The target was bacterial Mini-ribonuclease 3.

Target sequence: MEKENITELTHEEKNKQERNNKEDNKTEKNFLQSVQDTFGKGKLKPSQYSALGLAYIGDGVYDLIIRTIVLDLGNGKVKNFHRMTSNIVKAESQAKVVNAILDSLTDEEMAIFKHGRNAKSATSAKNASITDYRIATGFEALIGYLYLSHEMDRAMELVKEGLTKTELLPYTLS

Starting binder: VDREALAEKNGRPLYEYLDRNASPESMERLARKRRAVVEAERNGDSEETWQRAAQEFFDAFDVATEEARQ

Predicted complex (target, then binder):
Amino acid sequence: MEKENITELTHEEKNKQERNNKEDNKTEKNFLQSVQDTFGKGKLKPSQYSALGLAYIGDGVYDLIIRTIVLDLGNGKVKNFHRMTSNIVKAESQAKVVNAILDSLTDEEMAIFKHGRNAKSATSAKNASITDYRIATGFEALIGYLYLSHEMDRAMELVKEGLTKTELLPYTLS
Amino acid sequence: VDREALAEKNGRPLYEYLDRNASPESMERLARKRRAVVEAERNGDSEETWQRAAQEFFDAFDVATEEARQ
Repeated sequence: MEKENITELTHEEKNKQERNNKEDNKTEKNFLQSVQDTFGKGKLKPSQYSALGLAYIGDGVYDLIIRTIVLDLGNGKVKNFHRMTSNIVKAESQAKVVNAILDSLTDEEMAIFKHGRNAKSATSAKNASITDYRIATGFEALIGYLYLSHEMDRAMELVKEGLTKTELLPYTLS
Repeated sequence: VDREALAEKNGRPLYEYLDRNASPESMERLARKRRAVVEAERNGDSEETWQRAAQEFFDAFDVATEEARQ
């Protein structure tokens, strides 16, 4: 019995199996992973981005979530989709969402929210108070942080809780 | 009755979670700071002035939030 031949074949068989499993997993890439695989990974850890940088990407991520929910109500006039989306994503509505989920935020999430809220930006929003706008910026920074951290399940959890508690979910409004 | 106007008159903010779980003293302070921000914006005060008022409001908000989360 030649142990060396058996052992070496087993080792290489394990290596082949591990490579095959990795290839199978790439068919389940999330959106962020696909962007990074195509265009390159950013140089910063999520926690190293500026507050306004996090809010920048979080605004887009949140907008996409809400537009998806609105579109899934079915075909309708695009003007109505824009109005429904705007009503949910406007600063006043985002501030209500944050206030409804304050008890659900971890200490890390609260810190990221405060980081975004406290960032100075020039604004005199016609349709929102300065405090609502600043709170909304903090919320968007939190969403951006979770997105860049590959924590979208957590982001969806918070968004669902917030929209439910504030009665902003469009499919629960008859 | 206008709920926002009544809350503002009584010094209570509109934030239900904080109102239930933070001390009445902290919520009264929060309401006063909120009114100061609104007045600074309405009066056309400088950006520096209403940004300072907003920071004071957020300082009060953080006190109330820490109380509510304990």

All structures and changes in binding described here were predicted by computation, and none was measured.

The first mutant, Q55A/F58W, gave a large predicted loss. The binder's Phe58 had nestled among target Arg117, Thr131, Arg134 and Ile135, while its Gln55 only grazed target Asn118 and Arg134. The mutant could not be placed reliably. Tryptophan may have been too bulky, but the two swaps were not separated here.

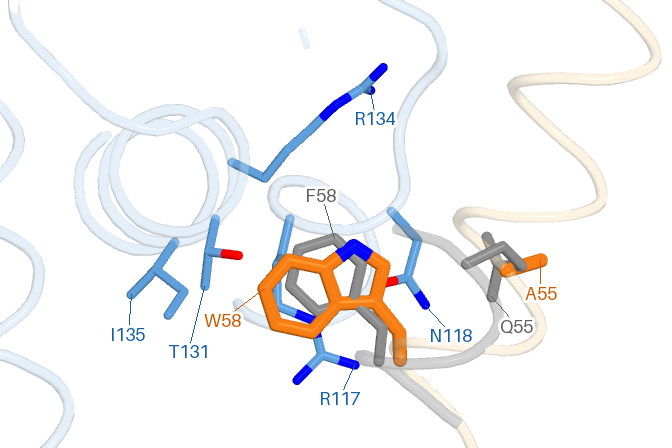
Q55A/F58W, with old side chains gray, new ones orange, and target Arg117, Asn118, Thr131, Arg134 and Ile135 blue. The close-ups each come from a single predicted structure, whose polar contacts are dashed; the text counts only contacts that most of the models share.

With W50M/D62H, also made from the start, predicted affinity fell sharply. Binder Trp50 had hardly reached target Ile130, whereas Asp62 lay against target Lys114 and formed a salt bridge with Arg117. No dependable complex emerged, and removing a negative charge beside two basic residues seemed the likelier cause.

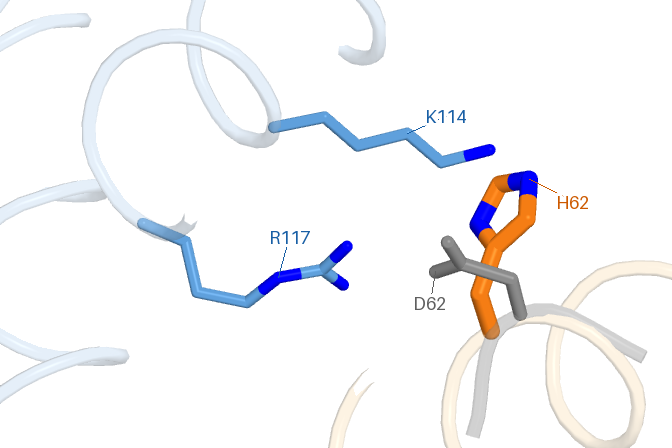
D62H, overlaid on the earlier pose, beside target Lys114 and Arg117.

N10L/Y17K brought a large predicted gain and became the best design so far. Binder Tyr17 had rested on target Leu102 and Asp103; lysine kept the Asp103 contact and added a salt bridge. Binder position 10, previously without a steady partner, made a backbone hydrogen bond to target Asn99. The whole binder also shifted: its Lys9 gained hydrogen bonds to target Ser129 and Thr131 and a salt bridge to Asp132, while its Arg69 let go of target Leu102, Leu105 and Met110. Better charge pairing plausibly contributed, though neither swap could be credited alone.

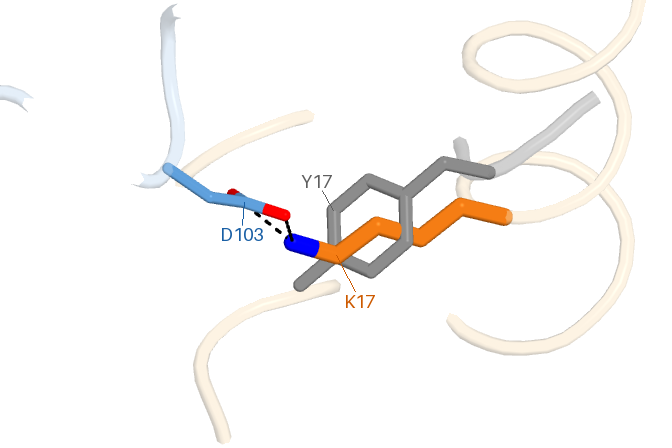
Y17K beside target Asp103, with the old binder overlaid on the new pose.

On that background, L10I/E41L was expected to hurt badly. Binder Glu41 had hydrogen-bonded to the backbone of target Ile130, which a leucine side chain cannot do, although it touched target Ala128 and Ile130. Binder Ile10 lost the bond to target Asn99, and Lys9 its bond to target Ser129. Greasy contact apparently did not repay the missing polar links.

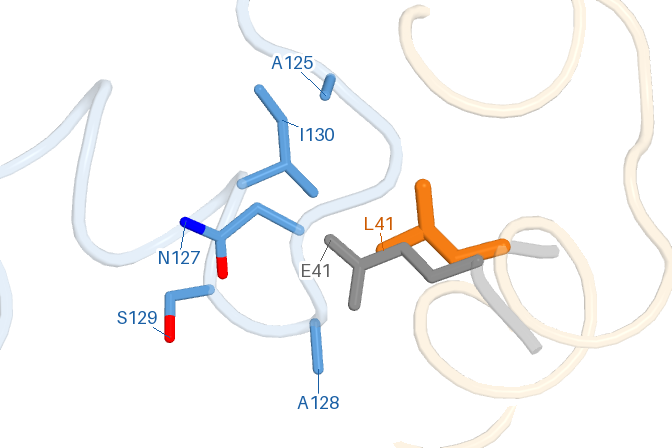
E41L near target Ala128, Ser129 and Ile130.

Predicted affinity rose with T65F, and the swap was kept. Binder Thr65 had made no lasting contact, but phenylalanine reached target Leu102 and Met110. The ring probably buried this hydrophobic patch well enough to outweigh the loss of binder Leu14's contact with Leu102.

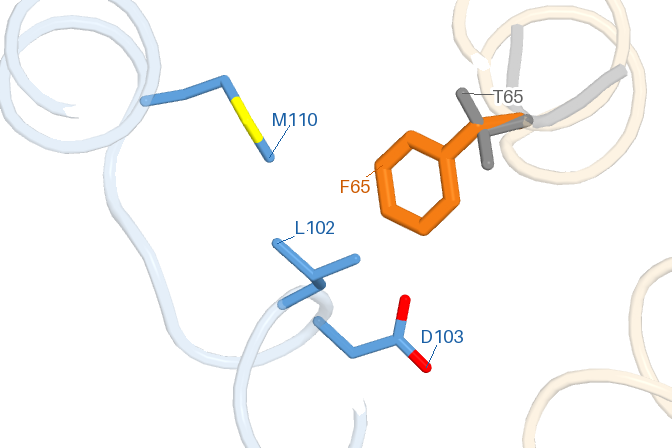
T65F beside target Leu102, Asp103 and Met110.

E47I/W50K gave a predicted gain, and both swaps were carried forward. Binder Glu47 had hydrogen-bonded to the backbone of target Thr123, while isoleucine leaned on neighbouring Ser124. Binder Lys50, like the tryptophan before it, only skimmed target Ile130. These contacts did not explain the improvement.

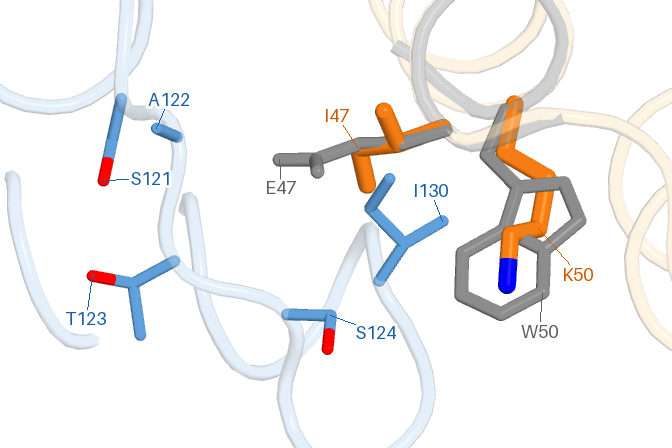
E47I/W50K near target Thr123, Ser124 and Ile130.

I47H/R69N left predicted affinity about level and was not kept. Binder His47 exchanged the contact with target Ser124 for one with Ala122 and a hydrogen bond to the Ser121 backbone. Binder Asn69 gave up arginine's salt bridge to target Asp107, so the two effects may have cancelled.

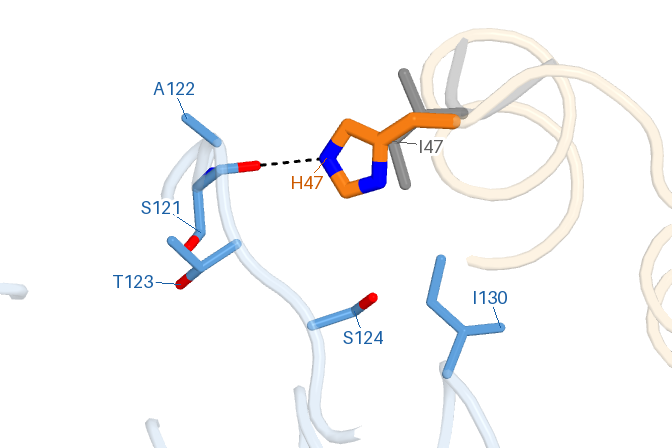
I47H beside target Ser121, Ala122, Thr123 and Ser124.

For F61M/F65M, the result was a predicted loss. Both binder rings had lain against target Leu102. Met61 lost that contact, and Met65 kept it but no longer reached target Met110. Flexible methionines probably covered the patch less well than the pair of broad, rigid rings.

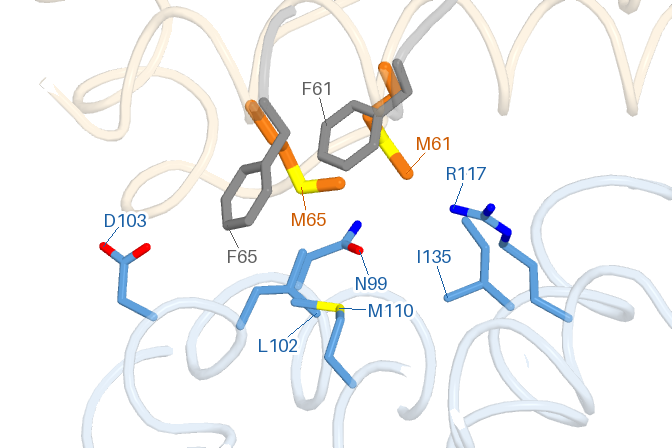
F61M/F65M near target Leu102, Met110, Arg117 and Ile135.

Q51E/Q55R made little difference to predicted binding. Binder Gln51 had hydrogen-bonded to target Arg134 and the Ser121 backbone; glutamate formed a salt bridge with Arg134 but dropped Ser121. Binder Gln55, by now bonded to target Asn118 and Arg134, became an arginine that engaged only Asn118. With binder Asp62 also losing a salt bridge to target Lys114, it looked like an even trade, and both glutamines stayed.

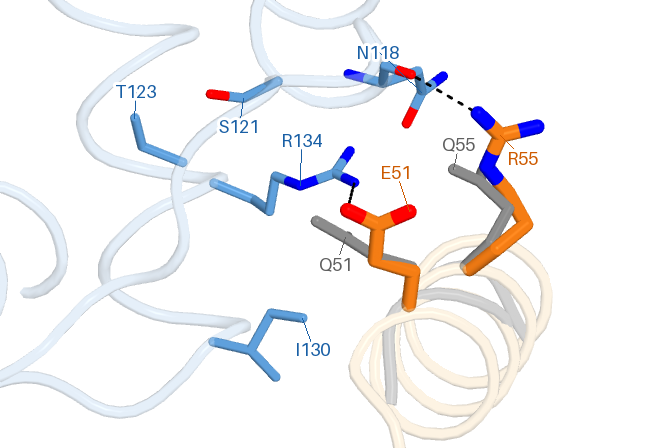
Q51E/Q55R beside target Asn118, Ser121, Ile130 and Arg134.

K17R/Q51H was expected neither to help nor to hurt, and was set aside. Binder Arg17 preserved the salt bridge to target Asp103, and binder His51 still hydrogen-bonded to target Ser121 and Arg134, with some added Arg134 contact. Each replacement seemed to do its predecessor's job.

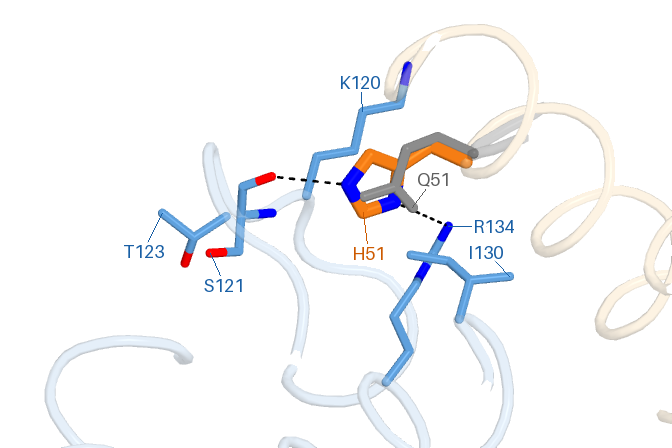
Q51H near target Ser121, Ile130 and Arg134.

When Q55A/F58W was repeated on the best design so far, predicted affinity fell steeply. Binder Ala55 could not make glutamine's hydrogen bonds to target Asn118 and Arg134. Binder Trp58 stayed against target Arg117, Thr131 and Ile135 but lost Arg134, so both positions loosened their hold on the same arginine.

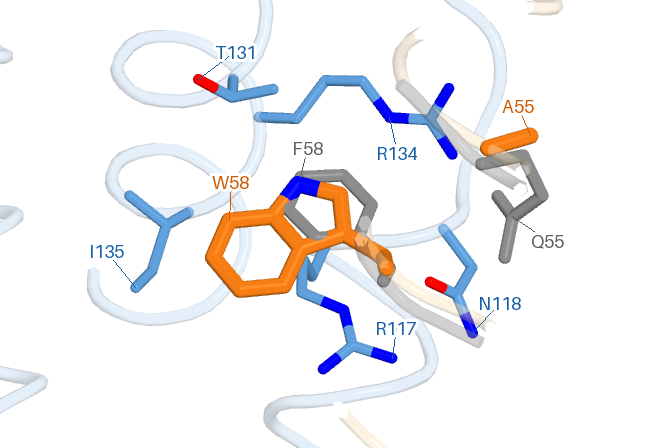
Q55A/F58W among target Arg117, Asn118, Thr131, Arg134 and Ile135.

A54S/R69K came out roughly neutral in predicted affinity and was not adopted. Binder Ser54 kept alanine's contact with target Ile130 and added a hydrogen bond to Arg134. Binder Lys69, though still positive, did not hold the salt bridge to target Asp107, which may have offset any benefit.

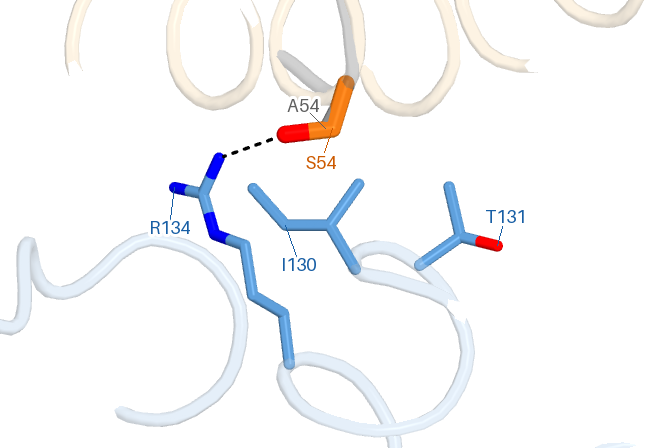
A54S beside target Ile130, Thr131 and Arg134.

F58W alone produced a predicted loss. Tryptophan touched the same target residues as phenylalanine, but nearby binder Asp62 lost its salt bridge to target Lys114, perhaps because the larger ring disturbed the fit. The loss was milder than with Q55A/F58W on the same background, suggesting that binder Gln55 mattered too.

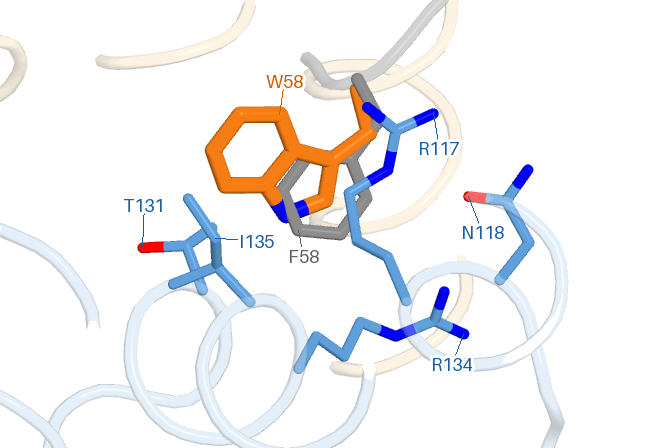
F58W among target Arg117, Thr131, Arg134 and Ile135.

With F61Q, predicted affinity held about steady, and the phenylalanine was retained. Glutamine only brushed target Leu102, where the ring had sat. Other binder residues may have compensated, as Leu14 met target Leu102, Pro13 met target Ala100, and Phe65 met target Asp103.

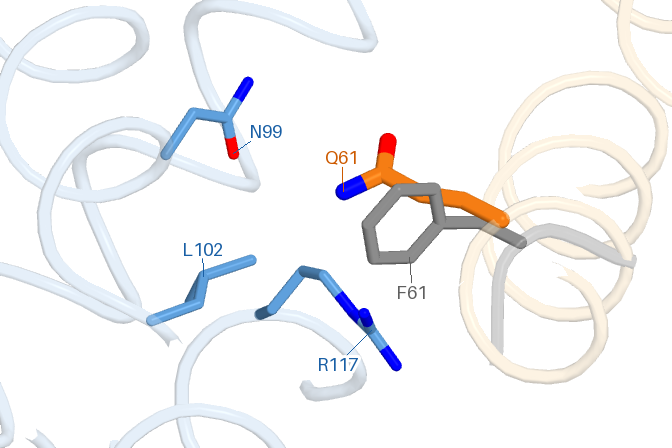
F61Q near target Asn99, Leu102 and Arg117.

Q51M/D62Q led to a large predicted loss, with no trustworthy binding arrangement. Methionine lacks the amide of binder Gln51, which had bonded to target Ser121 and Arg134. Neutral glutamine cannot replace binder Asp62's salt bridges to target Lys114 and Arg117. Either swap, or both, could have been responsible.

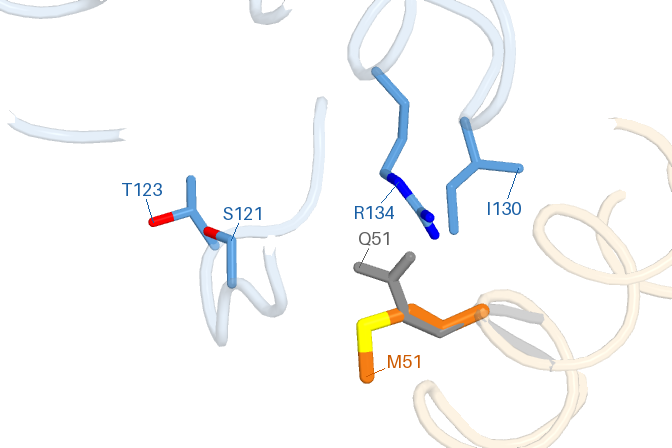
Q51M, overlaid on the earlier pose, near target Ser121, Ile130 and Arg134.

E41R/A54L was expected to hurt severely, and its position on the target was left uncertain. Binder Glu41 had bonded to the backbone of target Ile130, and binder Ala54 sat against that same residue. Reversing one's charge while enlarging the other probably spoiled a close fit.

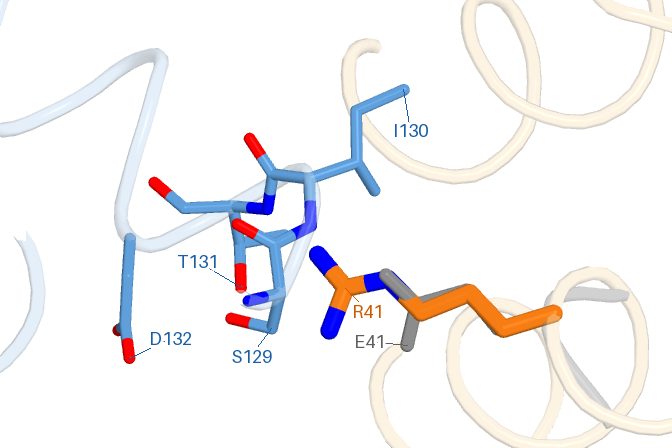
E41R, overlaid on the earlier pose, beside target Ser129, Ile130, Thr131 and Asp132.

K9Y/F58Q sent predicted affinity far down. Binder Tyr9 hydrogen-bonded to target Thr131 and Asp132 but lacked lysine's salt bridge. Binder Gln58 bonded to target Asn118 and Arg134 while giving up the ring's packing against Thr131 and Ile135. Hydrogen bonds from binder Leu10, Gln51 and Gln55 were lost as well. The new polar contacts were apparently poor substitutes for a charge pair and a well-seated ring.

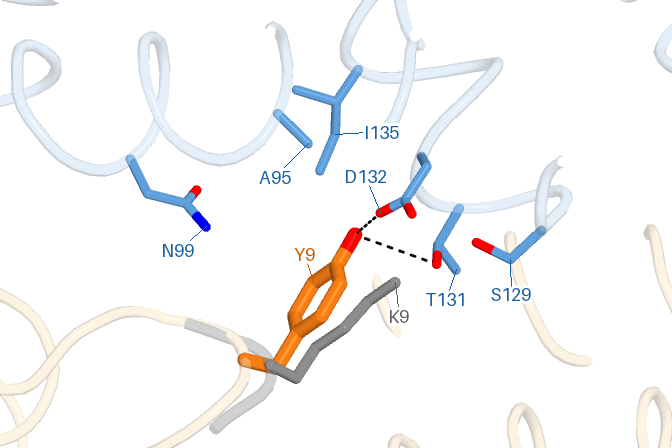
K9Y near target Asn99, Ser129, Thr131, Asp132 and Ile135.

The best design overall carried N10L/Y17K/E47I/W50K/T65F, with a confidently modelled interface and a large predicted gain over the start.

Final binder: VDREALAEKLGRPLYEKLDRNASPESMERLARKRRAVVEAERNGDSIETKQRAAQEFFDAFDVAFEEARQ

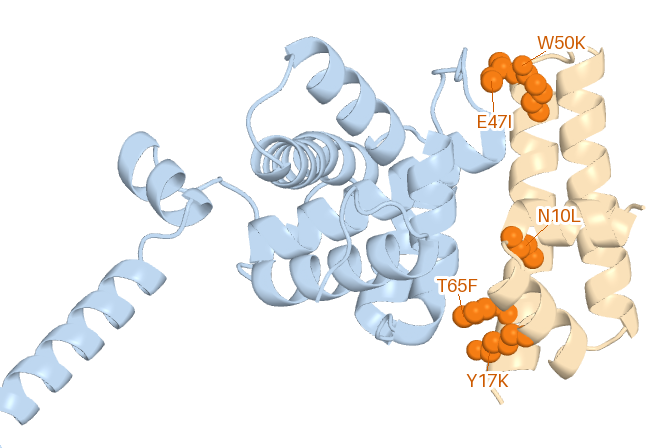
The final complex, with the target pale blue, the binder pale orange, and side chains that differ from the start as orange spheres.

For this target, the predictions favored phenylalanine at binder position 58, among target Arg117, Thr131, Arg134 and Ile135, and another at binder position 65, over target Leu102 and Met110. Around these rings they favored complementary charges on the binder: Lys9 for target Asp132, lysine or arginine at 17 for target Asp103, and Asp62 for target Lys114 and Arg117. They also favored hydrogen-bonding side chains at binder positions 41, 51 and 55, and a small residue at 54 against target Ile130, though most of these preferences rested on paired swaps. Binder positions 47, 61 and 69 appeared more forgiving. The binder changes to avoid were tryptophan at 58 and, judging from double mutants, glutamine at 58, methionines replacing both rings at 61 and 65, bulk at 54, and loss of the acid at 41 or 62.